Mutating a nanobody against excinuclease ABC subunit C

The target is a bacterial excinuclease ABC subunit C, or one domain of it: MYYVYLIRSDAHAAQRYVGFTTDLKKRLAAHNAGKSLHTAKYRPWSLVSYHAFADKRRAQEFEHYLKSGSGKAFANKRFW
The starting binder is a nanobody, numbered sequentially along its chain: QVQLQESGGGLEQAGDSLRLSCAASGLTSSRYNGGWFRQAPGKEREFVAYILWFGGSIYYTNSVKGRFTISRDNAKNTVYLQMNSLKPEDTAVYYCARRVFYSGGGGGLGPIYWGQGTQVTVSS
Every structure and every outcome described here is a model's prediction; none has been measured in an experiment.

1. The first mutant, N33D/Y50F/Y59R, is built on the starting nanobody, which serves as the first baseline. In the baseline, N33 (CDR1) H-bonds to target S46. Y50 (CDR2) H-bonds to target D10 and packs against D10 and P44, while Y59 (CDR2) lies against target A29, N32 and A33. Model output for N33D/Y50F/Y59R: impaired binding to the target. The baseline stays as it was. The mutant's placement is too uncertain for its new contacts to be read. One likely factor is that phenylalanine has no hydroxyl with which to H-bond to D10, but the three mutations came together and their shares can't be separated.

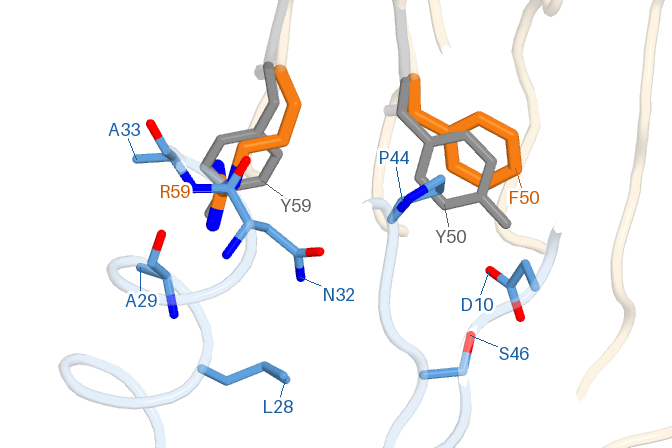
Close-up of Y59R and Y50F laid onto the earlier design's pose, with the old side chains gray, the new ones orange and target residues, including D10, A29, N32 and P44, blue. Here and below, any dashes link polar atoms that lie close in one sampled model; the text follows the consensus of the predictions, so the two can differ.

2. The next mutant carries a single mutation, F101Y, in CDR3. In the baseline, F101 only grazes target S46 and L47. Here's the takeaway for F101Y: binding is predicted to improve. The mutation is carried forward into a new baseline. Y101 now H-bonds to the backbone of target L47, and the binder's L109 gains packing on target S46. Tyrosine keeps the aromatic ring and adds a hydroxyl, which probably accounts for the gain, since nothing else was changed.

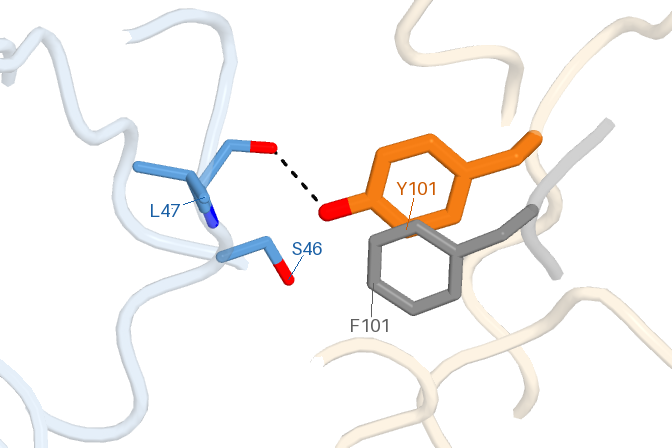
Close-up of F101Y beside target residues S46 and L47.

3. The mutant G55P/R99Y/L109P changes one CDR2 position and two in CDR3. In the baseline, G55 makes slight contact with target K25. R99 packs against target D10 and forms a salt bridge with it, and L109 packs on target R8, S46 and V48. For the G55P/R99Y/L109P variant, the predicted strength of binding shrinks sharply. The baseline is unchanged. No reliable placement comes out of the model for any of the three new residues. Tyrosine lacks the positive charge that arginine offers to negatively charged D10, a plausible part of the loss, though the two prolines may matter as much.

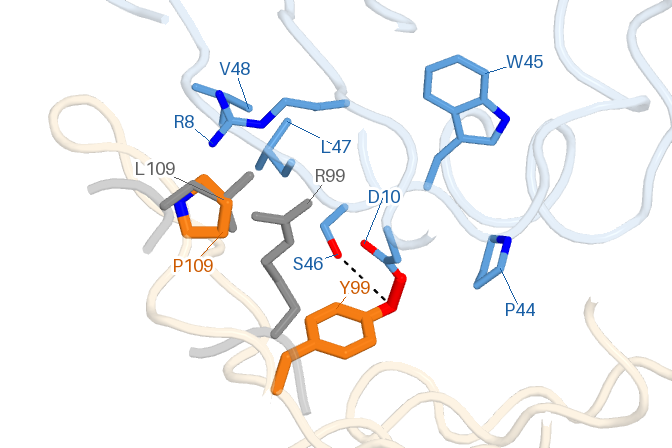
Close-up of R99Y and L109P among target residues R8, D10, S46, L47 and V48.

4. The mutant Y59N/G106A pairs a CDR2 mutation with one in CDR3. In the current baseline, Y59 packs on target A29 and N32, and G106 has no lasting contact with the target. Predicted affinity of the binder for the target following Y59N/G106A, with the baseline as reference, increases. Both mutations are kept. N59 packs on target N32 and H-bonds to the backbone of A33, while A106 just brushes target V48. The binder's L109 no longer packs on target R8. Asparagine's polar side chain may be helping through its new H-bond, but this mutant can't show how much G106A contributes.

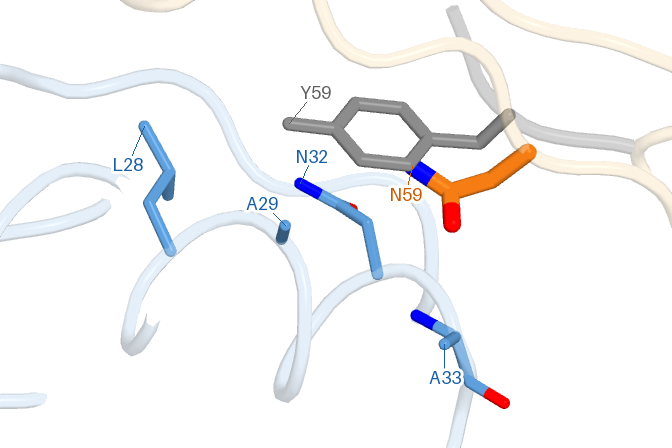
Close-up of Y59N near target residues L28, A29, N32 and A33.

5. The mutant Y50F/Y101F replaces two tyrosines with phenylalanine. In the baseline, Y50 H-bonds to target D10 and packs on D10 and P44; Y101 H-bonds to the backbone of target L47 and packs on that residue. Mutant: Y50F/Y101F; predicted classification: strongly affinity-reducing. The baseline stands. F50 still packs, now on target N32, R43 and P44, but its link to D10 is gone, and F101 has only a light touch on S46. The likely reason is the loss of both hydroxyls, and with them two H-bonds. New packing by the binder's F37 on target A11 and by L52 on target N32 doesn't make up for it.

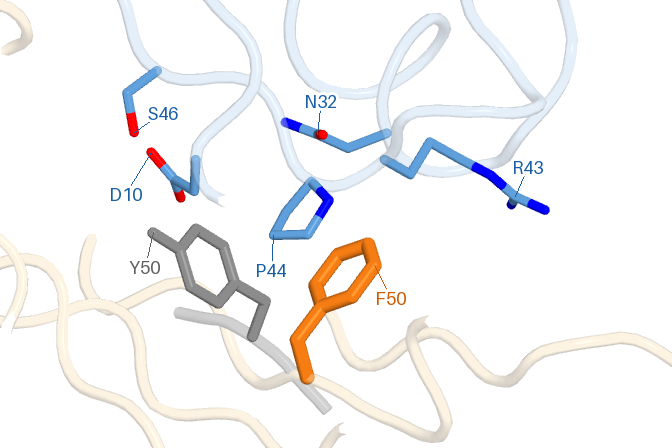
Close-up of Y50F with target residues D10, N32, R43, P44 and S46.

6. The mutant N59I returns to CDR2. In the baseline, N59 packs on target N32 and H-bonds to the backbone of A33. Model output for N59I: improved binding to the target. I59 becomes part of the baseline. It gives up the H-bond but packs on both N32 and P44 of the target. Nearby, the binder's F37 now reaches target A11, L52 exchanges target L28 for N32, and F54 exchanges target Y50 for L28. Isoleucine is a greasy side chain, and its contact with nonpolar P44 may outweigh the lost H-bond.

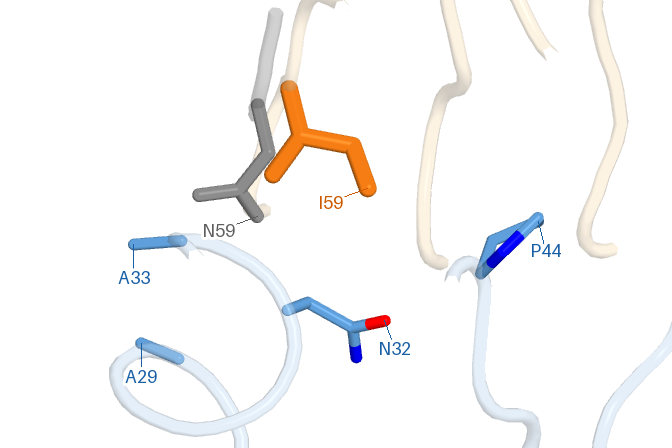
Close-up of N59I with target residues A29, N32, A33 and P44.

7. The mutant Y50S/I59L alters two CDR2 positions. In the baseline, Y50 H-bonds to target D10 and packs on D10 and P44, while I59 packs on target N32 and P44. Here's the takeaway for Y50S/I59L: binding is predicted to deteriorate badly. Neither mutation is kept. S50 barely reaches P44 and makes no contact with D10, and L59 holds on to N32 but not P44. Serine has a hydroxyl but no ring and is much smaller than tyrosine, which probably explains the contacts lost at position 50. The effect of I59L on its own remains unknown.

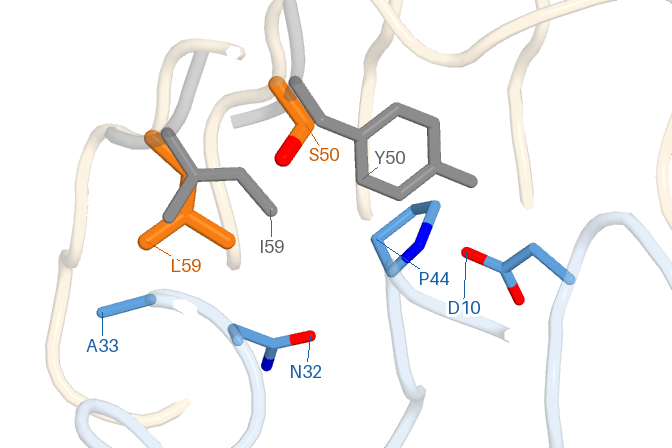
Close-up of I59L and Y50S with target residues D10, N32, A33 and P44.

8. The mutant G55A/S57N/I112L combines two CDR2 mutations with one in CDR3. In the baseline, G55 and S57 only skim target K25 and A29, respectively, and I112 packs on target D10. For the G55A/S57N/I112L variant, the predicted strength of binding grows. All three mutations enter the baseline. A55 now packs on K25, N57 packs on A29, and L112 stays against D10. The binder's F37 also gains packing on D10 and F54 on target Y50, while L109 loses S46. The larger side chains at 55 and 57 offer more surface to the target, a probable source of the gain, although no single mutation can claim it.

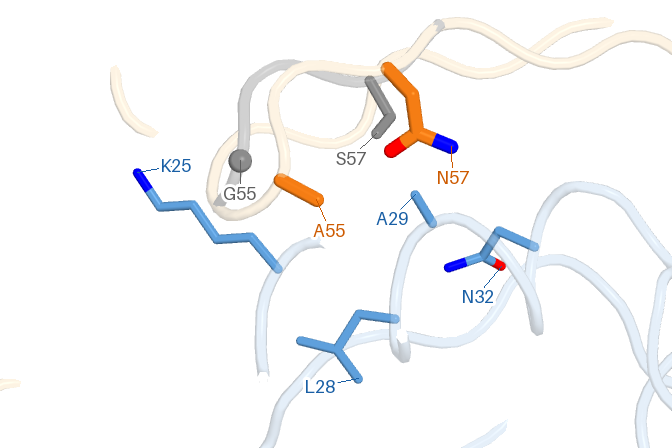
Close-up of G55A and S57N with target residues K25, L28, A29 and N32.

9. The mutant Y50I tests position 50 in CDR2 alone. The baseline Y50 H-bonds to target D10 and packs on D10 and P44. Predicted affinity of the binder for the target following Y50I, with the baseline as reference, decreases steeply. Y50 remains in the baseline. I50 keeps its packing on P44 but makes no contact with D10. Elsewhere, A55 and N57 lose their packing on target K25 and A29. Isoleucine is nonpolar and can't H-bond to D10 through its side chain, so this result, free of any partner mutation, points to the tyrosine itself as important.

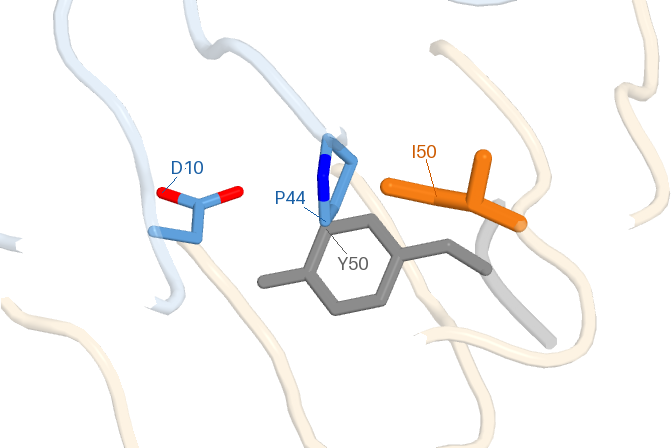
Close-up of Y50I with target residues D10 and P44.

10. The mutant I59S/L112R puts polar side chains at one CDR2 and one CDR3 position. In the baseline, I59 packs on target N32 and P44, and L112 packs on target D10. Mutant: I59S/L112R; predicted classification: strongly affinity-reducing. The baseline holds. S59 packs on N32 and H-bonds to its backbone, and R112 packs on D10 and H-bonds to that residue's backbone. Two H-bonds are gained, so the contacts don't readily explain so large a drop. The loss of greasy packing on P44 may contribute.

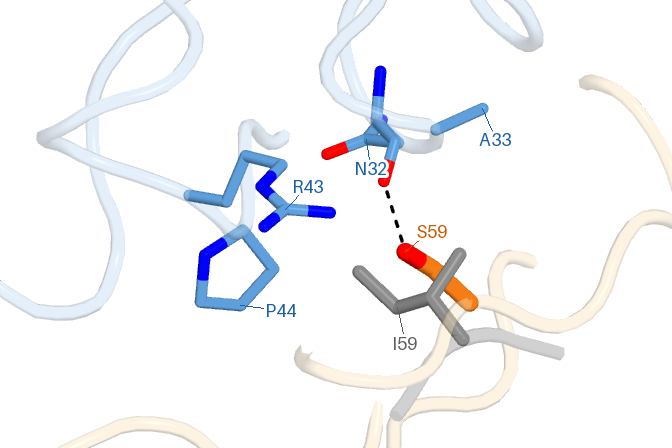
Close-up of I59S with target residues N32, A33, R43 and P44.

11. The mutant Y50F/R99E changes both binder residues that engage the acidic side chain of target D10. In the baseline, Y50 H-bonds to D10 and packs on D10 and P44, and R99 forms a salt bridge with D10. Model output for Y50F/R99E: severely impaired binding to the target. The baseline is retained. The model can't place the mutant reliably, so its contacts are unknown. Glutamate would bring a negative charge toward negative D10, where repulsion is the likely result, with Y50F possibly adding to the harm.

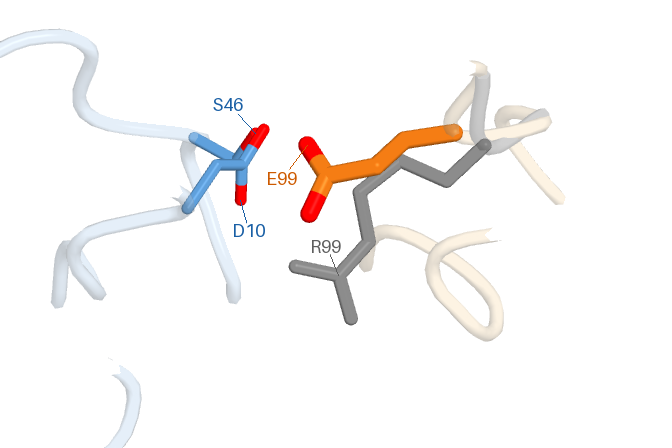
Close-up of R99E laid onto the earlier design's pose, with target residues D10 and S46.

12. The mutant Y50Q/L52M/L109Y spans CDR2 and CDR3. In the baseline, Y50 H-bonds to target D10 and packs on D10 and P44, L52 packs on target N32, and L109 packs on target V48. Here's the takeaway for Y50Q/L52M/L109Y: binding is predicted to deteriorate greatly. The baseline doesn't change. Q50 merely skims D10 and P44, and M52 has a faint contact with N32, though Y109 packs on both L47 and V48. Glutamine is polar but has no aromatic ring, which may be why it can't replace tyrosine. The whole binder also shifts on the target, so the blame can't be divided.

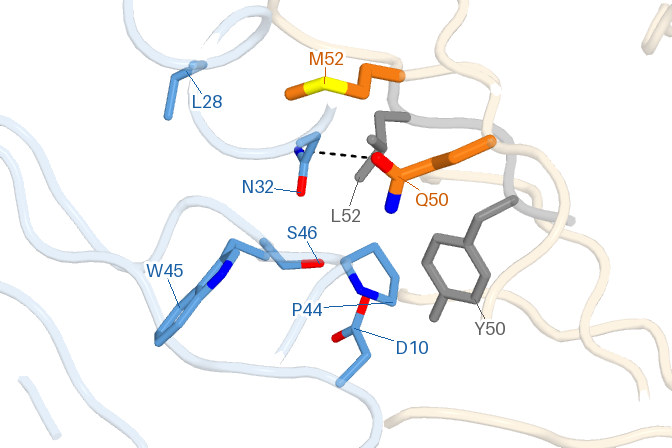
Close-up of Y50Q and L52M with target residues D10, L28, N32, P44, W45 and S46.

13. The mutant I59G/Y101T trims one side chain in CDR2 and another in CDR3. In the baseline, I59 packs on target N32 and P44, and Y101 packs on target L47 and H-bonds to its backbone. For the I59G/Y101T variant, the predicted strength of binding shrinks markedly. The baseline remains in place. Neither new residue can be positioned with confidence. Glycine has no side chain to pack on N32 and P44, a probable cost, but Y101T may be equally to blame.

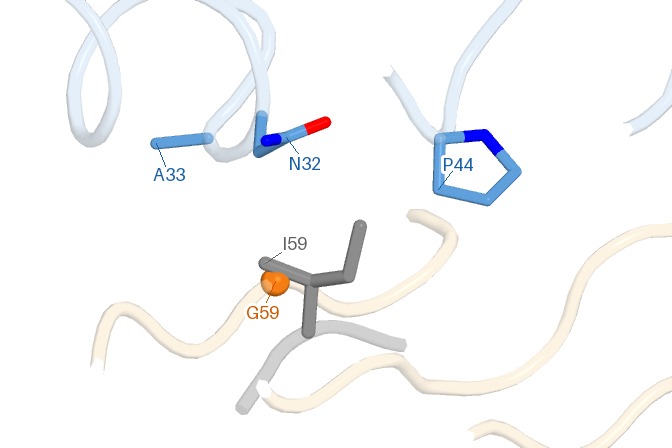
Close-up of I59G with target residues N32, A33 and P44.

14. The mutant N33D/Y101S pairs CDR1 with CDR3. In the baseline, N33 H-bonds to target S46, and Y101 H-bonds to the backbone of target L47 while packing on it. Predicted affinity of the binder for the target following N33D/Y101S, with the baseline as reference, decreases heavily. The baseline is kept. Neither D33 nor S101 holds a stable contact. The binder's R99 gains an H-bond to S46 and L109 packs on S46 and L47, but F37, F54 and A55 each lose a contact. Serine has a hydroxyl without tyrosine's reach or ring, which probably costs the contact with L47; the part played by N33D is unclear.

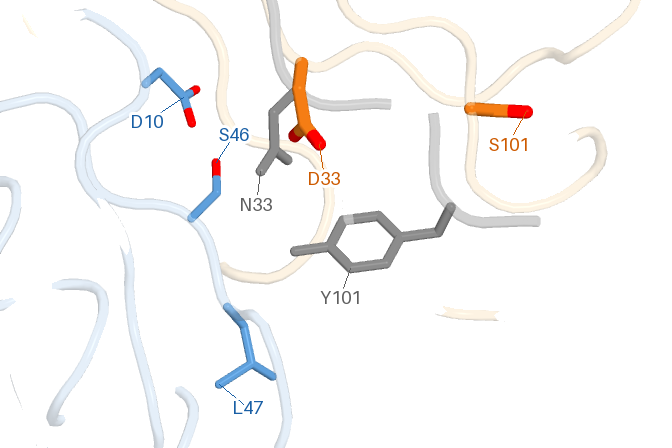
Close-up of N33D and Y101S with target residues D10, S46 and L47.

15. The mutant L52F enlarges a CDR2 side chain. In the baseline, L52 packs on target N32. Mutant: L52F; predicted classification: affinity-neutral. The baseline keeps L52. F52 packs on N32 and also on P44, and the binder's L109 gains target S46, while F37 loses its packing on D10. Both side chains are greasy, and the gains and losses may simply cancel.

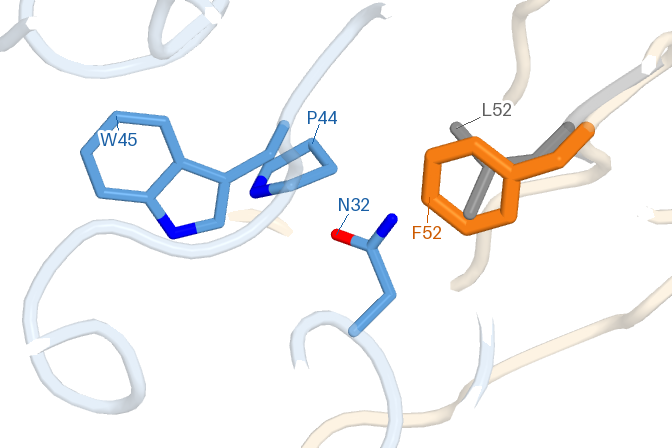
Close-up of L52F with target residues N32, P44 and W45.

16. The mutant F54Y adds a hydroxyl in CDR2. In the baseline, F54 packs on target L24, K25, L28, L47 and Y50. Model output for F54Y: essentially unaltered binding to the target. F54 stays in the baseline. Y54 packs on the same five residues. The ring is preserved and the hydroxyl gains no H-bond in the model, which fits the lack of change.

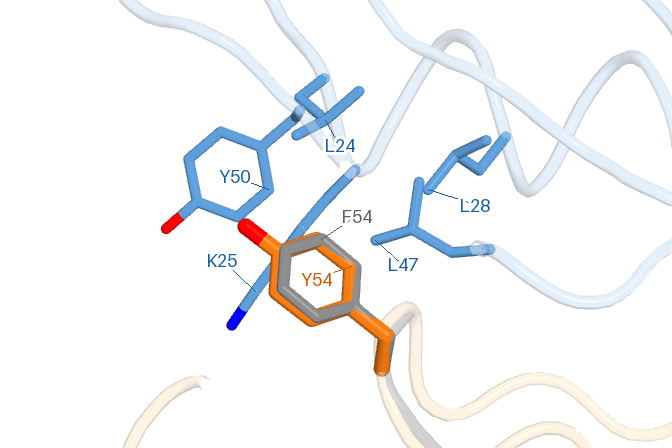
Close-up of F54Y with target residues L24, K25, L28, L47 and Y50.

17. The mutant N57D introduces a negative charge in CDR2. In the baseline, N57 packs on target A29. Here's the takeaway for N57D: binding is predicted to hold about steady. The baseline keeps N57. D57 packs on A29 just as before. Alanine is small and uncharged, so the new charge probably finds nothing there to pair with.

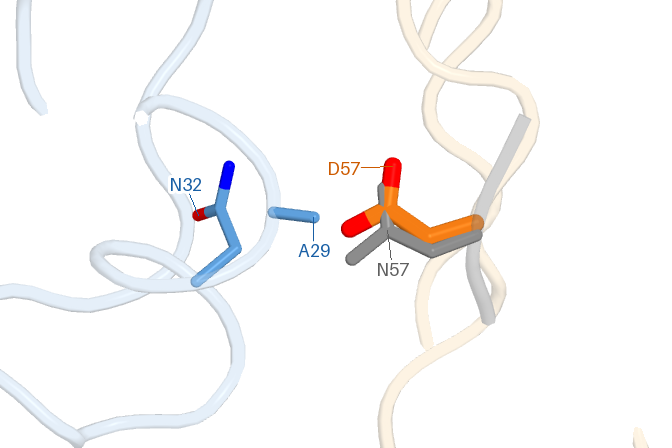
Close-up of N57D with target residues A29 and N32.

The best design overall is the baseline set by the eighth mutant. It differs from the start by G55A, S57N, Y59I, F101Y, G106A and I112L, and its binding is predicted to be far stronger than the starting nanobody's: QVQLQESGGGLEQAGDSLRLSCAASGLTSSRYNGGWFRQAPGKEREFVAYILWFAGNIIYTNSVKGRFTISRDNAKNTVYLQMNSLKPEDTAVYYCARRVYYSGGAGGLGPLYWGQGTQVTVSS

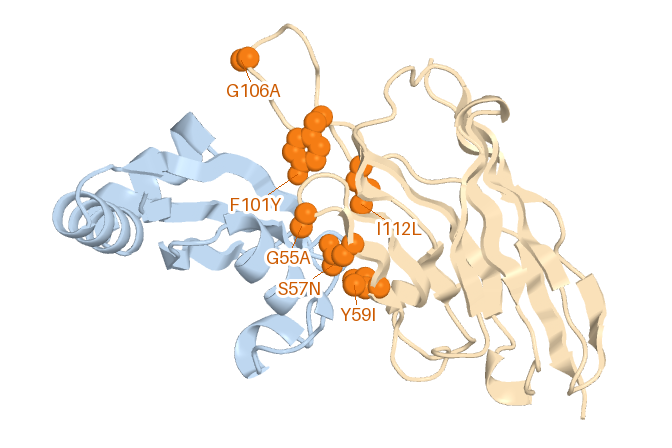
The whole final complex, with the target pale blue, the binder pale orange and the side chains that differ from the start shown as orange spheres.

What this target wants from a binder

The predictions favor a binder that answers target D10 with both an H-bond and a positive charge. Tyrosine at 50 supplies the H-bond and also packs on P44. Phenylalanine, serine, isoleucine and glutamine all appear in weaker mutants, and isoleucine fails alone. Arginine at 99 supplies the charge; tyrosine and glutamate there appear only in losing combinations, so their separate costs are unproven.

Position 101 favors a side chain with both a ring and a hydroxyl, to engage L47. Adding that hydroxyl helps on its own, while phenylalanine, threonine and serine all appear in losing pairs. Position 59 favors isoleucine, packed on N32 and P44. It beats asparagine directly, whereas arginine, leucine, serine and glycine were tried only alongside other mutations.

Around the helices, greasy side chains suit 52 and 54, where leucine or phenylalanine and phenylalanine or tyrosine, respectively, are predicted to do about equally well. Alanine at 55 and asparagine at 57 add modest packing, and aspartate at 57 is tolerated. Asparagine at 33 H-bonds to S46, and both mutants with aspartate there are weaker, though never tested alone.

The things to avoid are losing the tyrosine at 50, placing negative charge next to D10 and, more tentatively, putting proline at 55 or 109.